A nanobody against a DUF1508 domain-containing protein

The starting design is a 122-residue nanobody that lies across a helix of its target, a DUF1508 domain-containing protein from Micromonosporaceae. All structures, and all gains and losses, are computed, not measured.

Target: MIRFEARQDGSGRWRLVSRTRAGADVLAHEAGTPDLLPWRQAVEWLRRGGGEVEVVGTPVEHFHWVLHAADGTVVAESPAVHRDPAVCRIAFTNAERAARTVFGGLREPQASGGRLTRHPARLS

Starting nanobody: EVQLQASGGGFVQPGGSLRLSCAASGATFDDYEMGWFRQAPGKEREFVSAIVIGGGIMHYYADSVKGRFTISRDNSKNTVYLQMNSLRAEDTATYYCAWEPAYGGFSEDGYWGQGTQVTVSS

Backbone model:
Amino acid sequence: MIRFEARQDGSGRWRLVSRTRAGADVLAHEAGTPDLLPWRQAVEWLRRGGGEVEVVGTPVEHFHWVLHAADGTVVAESPAVHRDPAVCRIAFTNAERAARTVFGGLREPQASGGRLTRHPARLS
Amino acid sequence: EVQLQASGGGFVQPGGSLRLSCAASGATFDDYEMGWFRQAPGKEREFVSAIVIGGGIMHYYADSVKGRFTISRDNSKNTVYLQMNSLRAEDTATYYCAWEPAYGGFSEDGYWGQGTQVTVSS
Repeated sequence: MIRFEARQDGSGRWRLVSRTRAGADVLAHEAGTPDLLPWRQAVEWLRRGGGEVEVVGTPVEHFHWVLHAADGTVVAESPAVHRDPAVCRIAFTNAERAARTVFGGLREPQASGGRLTRHPARLS
Repeated sequence: EVQLQASGGGFVQPGGSLRLSCAASGATFDDYEMGWFRQAPGKEREFVSAIVIGGGIMHYYADSVKGRFTISRDNSKNTVYLQMNSLRAEDTATYYCAWEPAYGGFSEDGYWGQGTQVTVSS
């Protein structure tokens, strides 16, 4: 199941989450300075594409991806959970697909109430 | 519960070919990821190749194997293959297959097979 969660306390914190057998995996979250970019704008870059993805890290620190808008602004990141940069690039593609699933053309998600859920994914 | 059986490893001379297979049982998801990783003695496990199913089919390869290895799957979609051509001594490793439901990203908590040994030596 894919869920979008955003805090309504002005912190700018949000996350895109997939439920796995081990719990919930965070697919994407806000950039390091979330007050500067509303979550709708950040998520739109994941949904529509056109940004630049950068894979950052080492095998010891693990890798995460960083998504840049066309003007270079960091709009979204992943947690550093991947031991391989190619796997991290796959994880970015998964986050893009998840964003299109949750925020596709059928319905717009609502941000009120702290947690947003469009519909369950077919994932367990 | 998903169980993975990897096979097809062996001993081969440099320049030779091998075909690995990984059969997944118990997988009921339409969208999933399957891939191959390898580990040589004293080294960390590294990514080799993956096939990702979700809205289409995507194929991924580590730079070190591009043009030599090809990942594919059978008509039943329960088995993936890794065709390894132009093998080199540095391809010597235990090869592990992995399976994840879509969006899983091949985490340590995913499903991993027991591995099959590939040895490339003259």

Numbering runs sequentially along each chain, not by an antibody scheme. Binder framework residues Phe37, Phe47 and Tyr60 cover target Val87 and Ile90 on that helix, and CDR1 Glu33 hydrogen-bonds to target Asn94. Binder Glu44 and Glu108 form salt bridges with target Arg83. In CDR3, Tyr103 sits between the helix and the target's strands, while residues 109 to 111 meet the target loop at Arg21. Edits are always in the binder, and each trial is made from and compared with the reference, the best design so far.

1. Ala50→Pro, Tyr103→Asn, Phe106→Arg and Tyr111→Leu come first. Tyr103 packs against target Ile2, Leu27, Asn94, Arg97, Ala98 and Leu123, and Tyr111 against target Arg21. Ala50 and Phe106 graze the target helix. Predicted affinity falls steeply, and no reliable pose emerges. Removing three aromatic rings plausibly costs packing, though the edits cannot be separated.

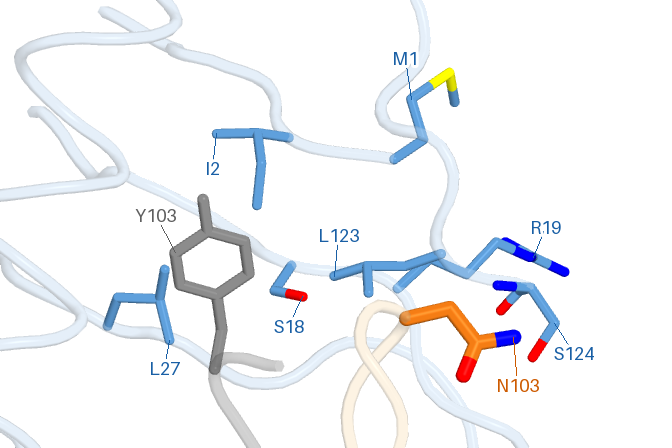
Tyr103→Asn on the reference pose near target Ile2 and Leu27, with old side chains gray, new ones orange and target residues blue. In every panel, a dashed line is a polar contact in that particular model; some don't hold up in repeat predictions, and the text doesn't count them.

2. Phe29→Trp and Tyr103→Glu come with Asp109→Ala and Gly110→Asp. Phe29 brushes target Leu123, Tyr103 packs between helix and strands, and the other two make backbone hydrogen bonds to target Arg21. The set is predicted to be strongly deleterious, and the placement becomes uncertain. A carboxylate probably suits Tyr103's largely nonpolar surroundings poorly.

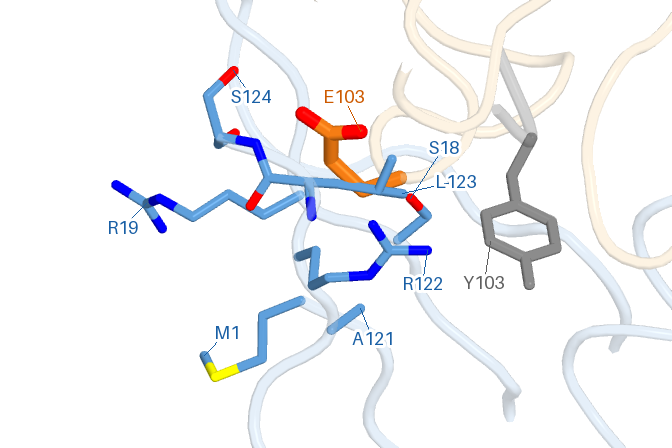
Tyr103→Glu on the reference pose, with target Ser18, Arg19 and Leu123.

3. Asp31→Tyr alone changes a CDR1 residue that only skims target Leu123. By the model, this variant is much less likely to bind. It has no dependable pose, and so faint an original contact does not explain the loss.

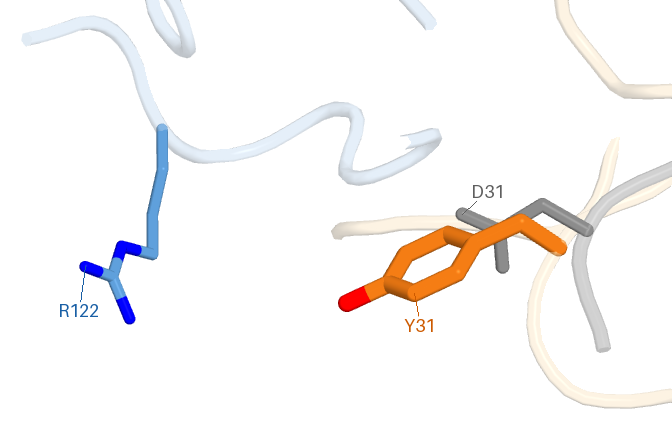
Asp31→Tyr beside target Arg122.

4. Gly55→Ser, Ile57→Thr and Met58→Phe alter CDR2 residues without steady contacts, while Asp109→Tyr changes one that bonds to target Arg21 and packs against Ala22. Predicted affinity falls sharply, leaving the pose unresolved. A bulky ring at 109 may crowd the target loop, but the CDR2 edits could also contribute.

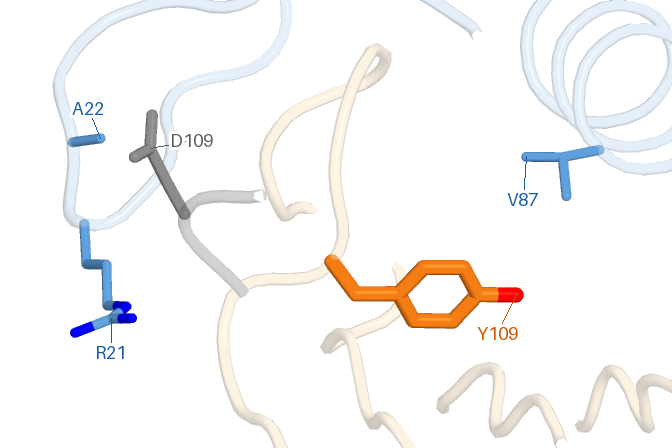
Asp109→Tyr on the reference pose, with target Arg21 and Ala22.

5. Phe29→Tyr, Asp30→Glu and Gly105→Arg are combined. Phe29 grazes target Leu123, Asp30 has no stable partner, and Gly105 lightly touches target His82, Val87 and Asn94. The predicted effect is severely deleterious, with no trustworthy placement. Arginine at 105 may bring an unwelcome charge near the helix's nonpolar face.

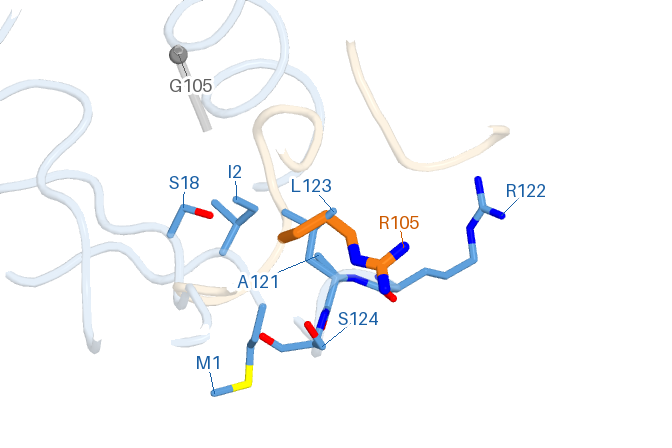
Gly105→Arg on the reference pose, with target Ile2, Ser18 and Leu123.

6. Ala50→Met and Gly54→Trp enlarge residues that skim target Ile90 and Arg97, respectively. Tyr103→Gln replaces the ring between helix and strands, and Glu108→Gly removes a side chain paired with target Arg83. Predicted affinity falls, and the model settles on no pose. Giving up both the ring and a salt bridge is a plausible cause.

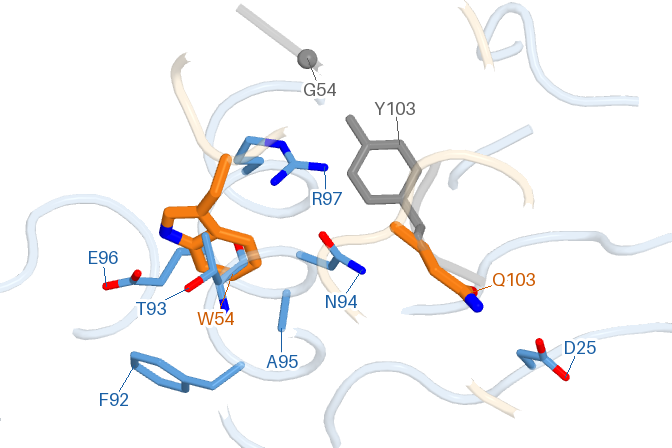
Tyr103→Gln and Gly54→Trp on the reference pose, with target Asp25, Asn94 and Arg97.

7. Glu33→Val, Pro101→Ser and Asp109→Tyr follow. Glu33 hydrogen-bonds to target Asn94, Pro101 has no lasting contact, and Asp109 lies against the target's Arg21 loop. Binding becomes far less likely by the model, which cannot place the variant reliably. Valine's side chain cannot hydrogen-bond, and losing proline may loosen CDR3.

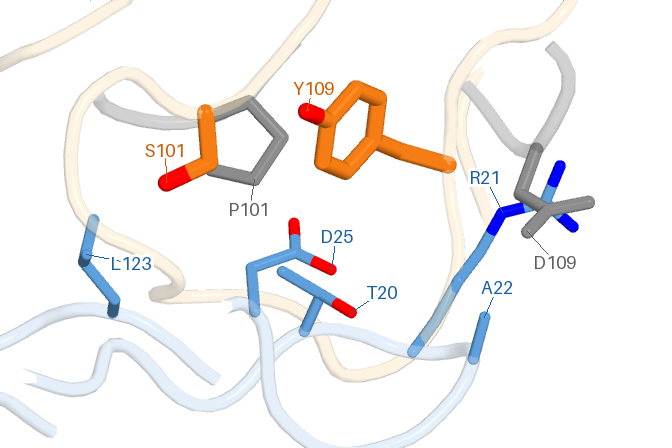
Asp109→Tyr and Pro101→Ser on the reference pose, with target Thr20, Arg21 and Ala22.

8. Asp31→Tyr and Gly55→Ser return, with Ala102→Asp and Gly105→Ile. Asp31 grazes target Leu123 and Gly55 has no steady partner. Ala102 brushes target Ser18, Arg97 and Leu123, and Gly105 skims target His82, Val87 and Asn94. Predicted affinity rises, and all four edits enter the reference.

In a shifted pose, Ile105 packs against target Val87, Ile90 and Ala91. Asp102 and Ser55 lightly touch target Arg97 and Arg100, respectively, while Tyr31 has no steady contact. Binder Tyr32 and Val52 gain packing on the helix, as Phe37 leaves target Val87 and Tyr111 leaves target Arg21. Isoleucine covering nonpolar surface is an appealing explanation, though no variant isolates it. Tyr31, deleterious alone in the prediction, is tolerated in this company.

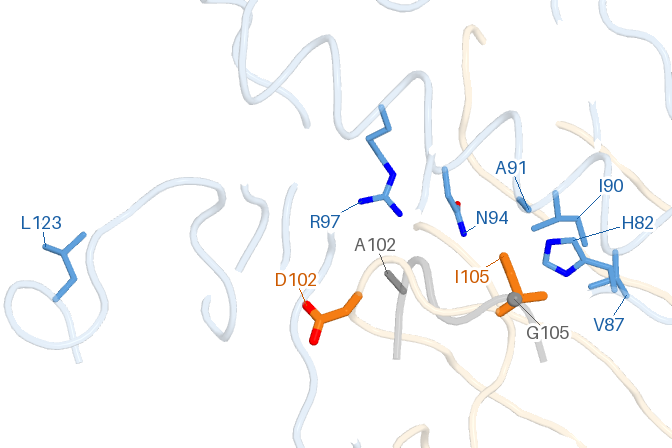
Gly105→Ile and Ala102→Asp with target Val87, Ile90, Ala91 and Arg97.

9. Asp30→Glu, Tyr32→His and Gly104→Thr are tested together. Asp30 has no stable partner, Tyr32 packs against target Arg97 and Pro109, and Gly104 grazes target Asp25 and Asn94. The combination is predicted to be deleterious. The pose moves, His32 retains only Arg97, and Thr104 packs against target Thr20 and Asp25. Binder Tyr103 loses target Leu27, suggesting that a side chain at 104 unseats its neighbor.

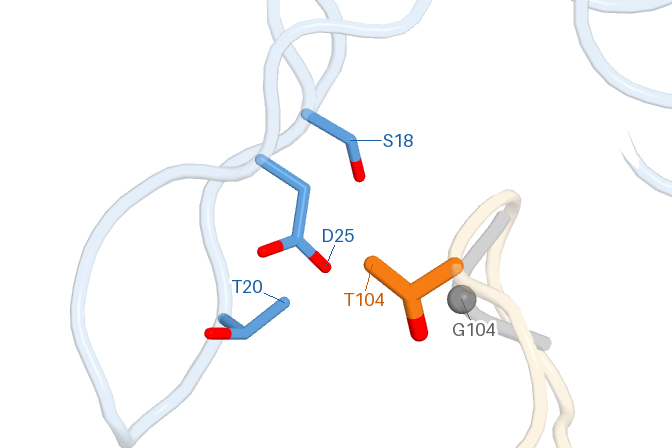
Gly104→Thr among target Ser18, Thr20 and Asp25.

10. Val52→Ile enlarges a residue resting on target Ile90 and Thr93. With it come Tyr103→Ser, at the ring contacting target Ile2, Leu27, Arg97 and Ala98, and Gly104→Arg, near target Asp25 and Asn94. Predicted affinity falls a long way, and no convincing pose remains. Serine probably leaves the ring's space empty, while arginine may not fit next door.

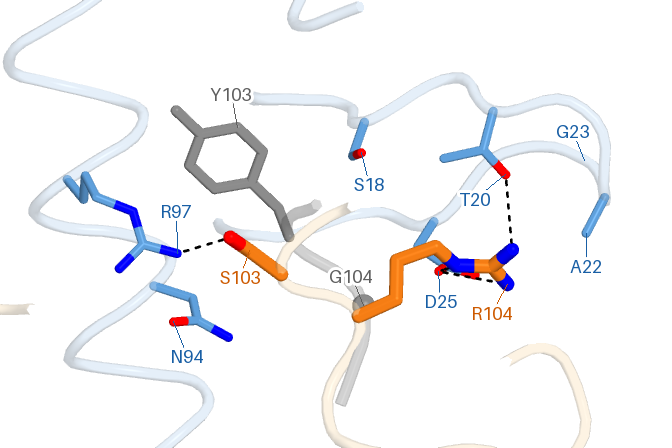
Tyr103→Ser and Gly104→Arg with target Asp25, Asn94 and Arg97.

11. Tyr103→Val, on its own, changes the side chain spanning target Ile2, Leu27, Arg97 and Ala98. The variant is less likely to bind, by the model. Val103 keeps only Ile2. As the pose shifts, binder Ile105 loses target Ala91 and binder Thr28 picks up target Ser124. Hydrophobicity alone appears insufficient, since valine lacks the reach to join strands and helix.

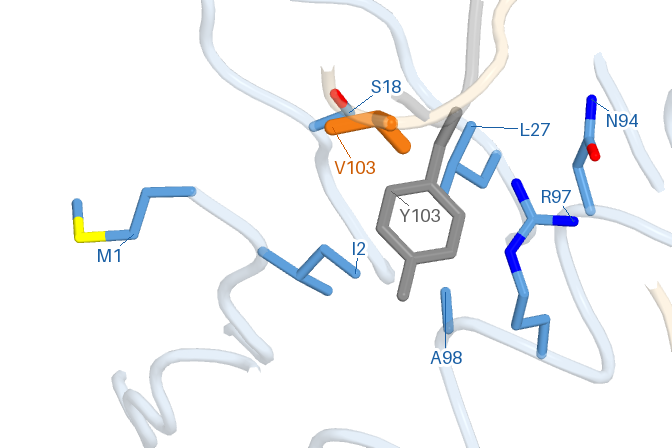
Tyr103→Val with target Ile2, Leu27, Arg97 and Ala98.

12. Phe29→Ser, Ile53→Val and Ser55→Gly each shrink a side chain. Phe29 has no steady contact, Ile53 brushes target Thr93 and Arg97, and Ser55 brushes target Arg100. Together they are predicted to be highly deleterious, and the pose is undetermined. Such marginal contacts offer no clear explanation.

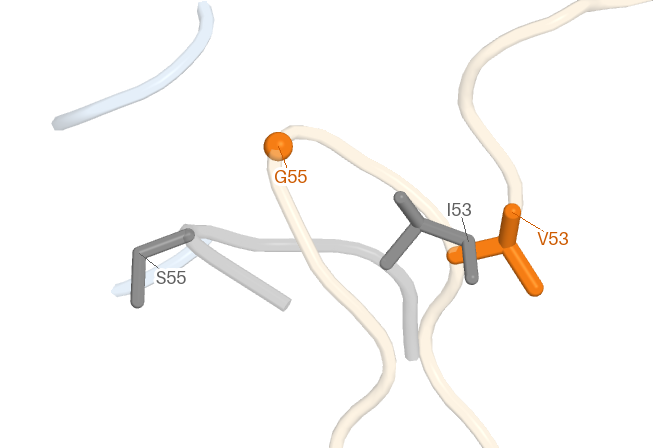
Ile53→Val and Ser55→Gly on the reference pose, with no target residue near enough to draw.

13. Asp30→Tyr, Ile105→Met and Asp109→Phe are next. Asp30 lacks a partner, Ile105 packs against target Val87, Ile90 and Ala91, and Asp109 now only skims target Arg21. Predicted affinity falls. In the altered pose, Met105 merely grazes target His82, Tyr30 brushes target Leu116 and Arg118, and Phe109 finds no steady contact. Binder Tyr103 also loses target Leu27. Flexible methionine may fit the helix less snugly than branched isoleucine.

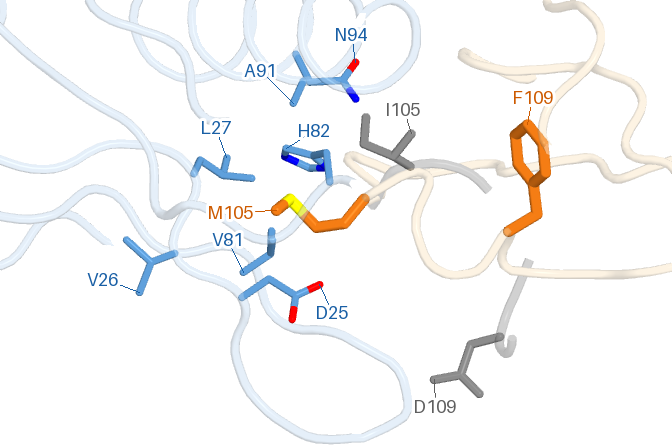
Ile105→Met and Asp109→Phe with target Asp25, His82 and Ala91.

14. Tyr32→Phe, Tyr103→Leu and Phe106→Tyr alter three aromatics. Tyr32 rests on target Arg97 and Pro109, Tyr103 spans helix and strands, and Phe106 grazes target Ile90. The model makes binding much less likely and gives no credible pose. Leucine may, like valine, be too short at 103, although the two hydroxyl changes could matter too.

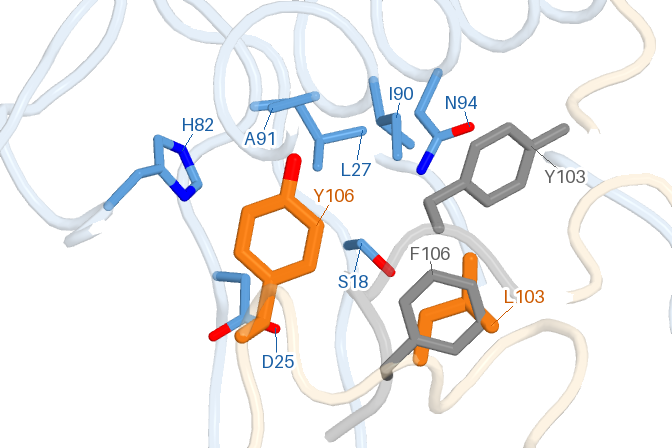
Tyr103→Leu and Phe106→Tyr on the reference pose, with target Leu27, Ile90 and Asn94.

15. Gly56→Arg, Asp109→Gly and Gly110→Ala involve little existing contact, as only Asp109 touches the target, lightly, at Arg21. The set is predicted to be beneficial and becomes the reference.

The pose shifts, with Gly109 skimming target Thr20, Arg21 and Ala22, and Ala110 making a backbone hydrogen bond to Arg21. Arg56 has no steady partner. Binder Tyr111 regains target Arg21, Tyr31 takes over target Arg97 from Tyr32, and Ile105 reaches target Asp25. Binder Phe47 loses target Ile90, and Val52 loses target Thr93. Glycine at 109 may let CDR3 settle against the target loop, though the credit is shared.

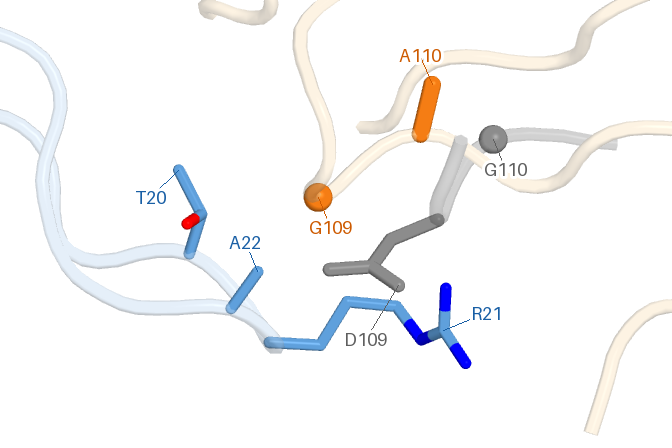
Asp109→Gly and Gly110→Ala beside target Thr20, Arg21 and Ala22.

16. Phe29→Tyr and Tyr32→Asn change residues now without steady contacts. They accompany Gly104→Ser, where the backbone bonds to target Asn94, and Tyr111→Leu, at the ring on target Arg21. Predicted affinity falls steeply. The pose moves, Ser104 bonds to target Asp25 instead, and Asn32 grazes target Arg97. Leu111 and Ala110 both lose target Arg21, and Ile105 loses target Asp25 and His82. Binder Phe47 and Tyr60 gain helix contacts, but these apparently cannot offset the loosened CDR3.

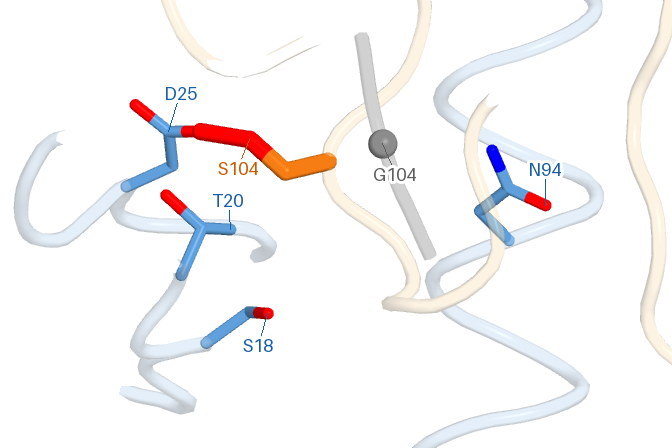
Gly104→Ser with target Thr20, Asp25 and Asn94.

17. Tyr32→Trp and Pro101→Lys, at positions without stable partners, join Glu33→Gln and Asp102→Glu. Glu33 hydrogen-bonds to target Asn94, and Asp102 makes a backbone bond to target Arg97. The predicted effect is deleterious. Both bonds survive, and Trp32 and Lys101 add no steady contact. The shifted pose brings binder Glu100 near target Asp25, so repulsion may contribute.

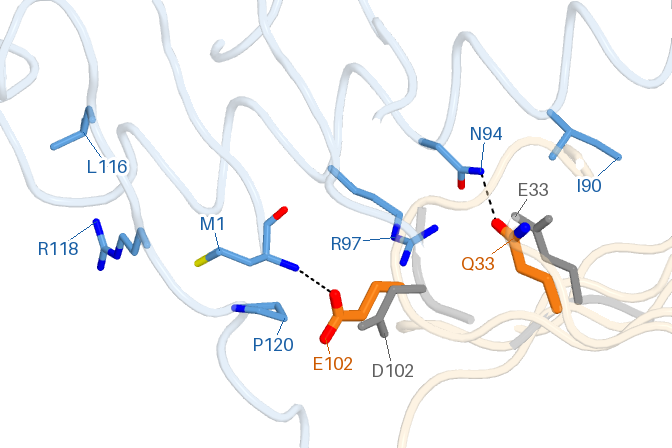
Asp102→Glu and Glu33→Gln with target Asn94 and Arg97.

18. Phe29→Ser, alone this time, changes a CDR1 residue with no steady target contact. Predicted affinity rises, and the edit is kept. Ser29 has no steady partner either. Binder Phe47 regains target Ile90, and Tyr60 packs against target Arg89 and hydrogen-bonds to Thr93, while binder Glu33 loses its bond to target Asn94. The benefit seems indirect, perhaps through a rearranged CDR1. It also appears to depend on context, given the predicted loss in trial 12.

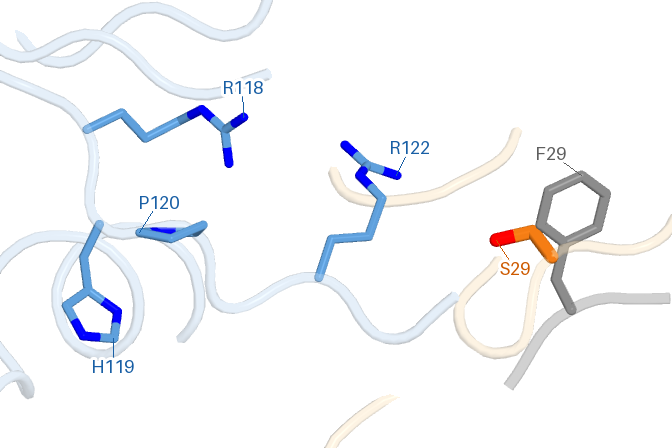
Phe29→Ser with target Arg118, His119, Pro120 and Arg122.

This last variant is the best overall, with a confidently modelled interface and a predicted affinity far above the start. It carries Phe29→Ser, Asp31→Tyr, Gly55→Ser, Gly56→Arg, Ala102→Asp, Gly105→Ile, Asp109→Gly and Gly110→Ala.

Final nanobody: EVQLQASGGGFVQPGGSLRLSCAASGATSDYYEMGWFRQAPGKEREFVSAIVIGSRIMHYYADSVKGRFTISRDNSKNTVYLQMNSLRAEDTATYYCAWEPDYGIFSEGAYWGQGTQVTVSS

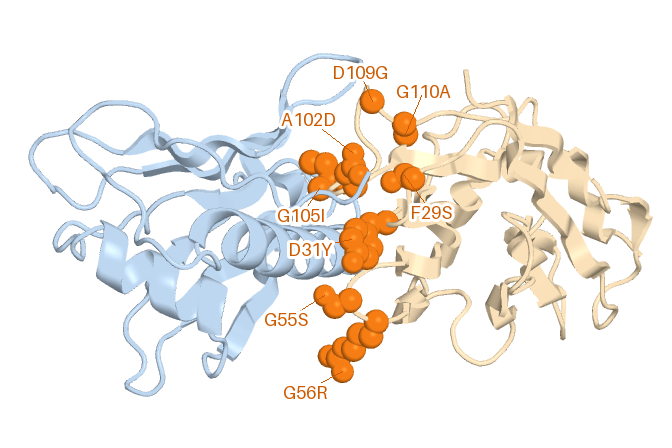
The final complex, target pale blue and binder pale orange, with side chains that differ from the start as orange spheres.

For this target, the predictions favor a large aromatic at binder position 103, where tyrosine joins target Ile2 and Leu27 to the helix and hydrogen-bonds to target Thr101. Beside it they favor glycine at 104, bonding to target Asn94, and a branched hydrophobe at 105, against target Asp25, His82 and Ala91. Target Ile90 is best covered by nonpolar side chains, here binder Phe47, Val52, Tyr60 and Phe106. Target Arg21 takes backbone bonds from the small binder residues Gly109 and Ala110 and packing from Tyr111. Binder Tyr31 and Asp102 engage target Arg97, Ser107 bonds to target Asp25, and Glu44 supplies an acid for target Arg83. A small residue at binder position 29 helps in this setting.

The predictions argue against shrinking Tyr103 and, on the weaker evidence of combined edits, against side chains at 104, rings at 109 and leucine at 111. Acidic residues near target Asp25 also deserve caution, although the final design tolerates its Glu100 there.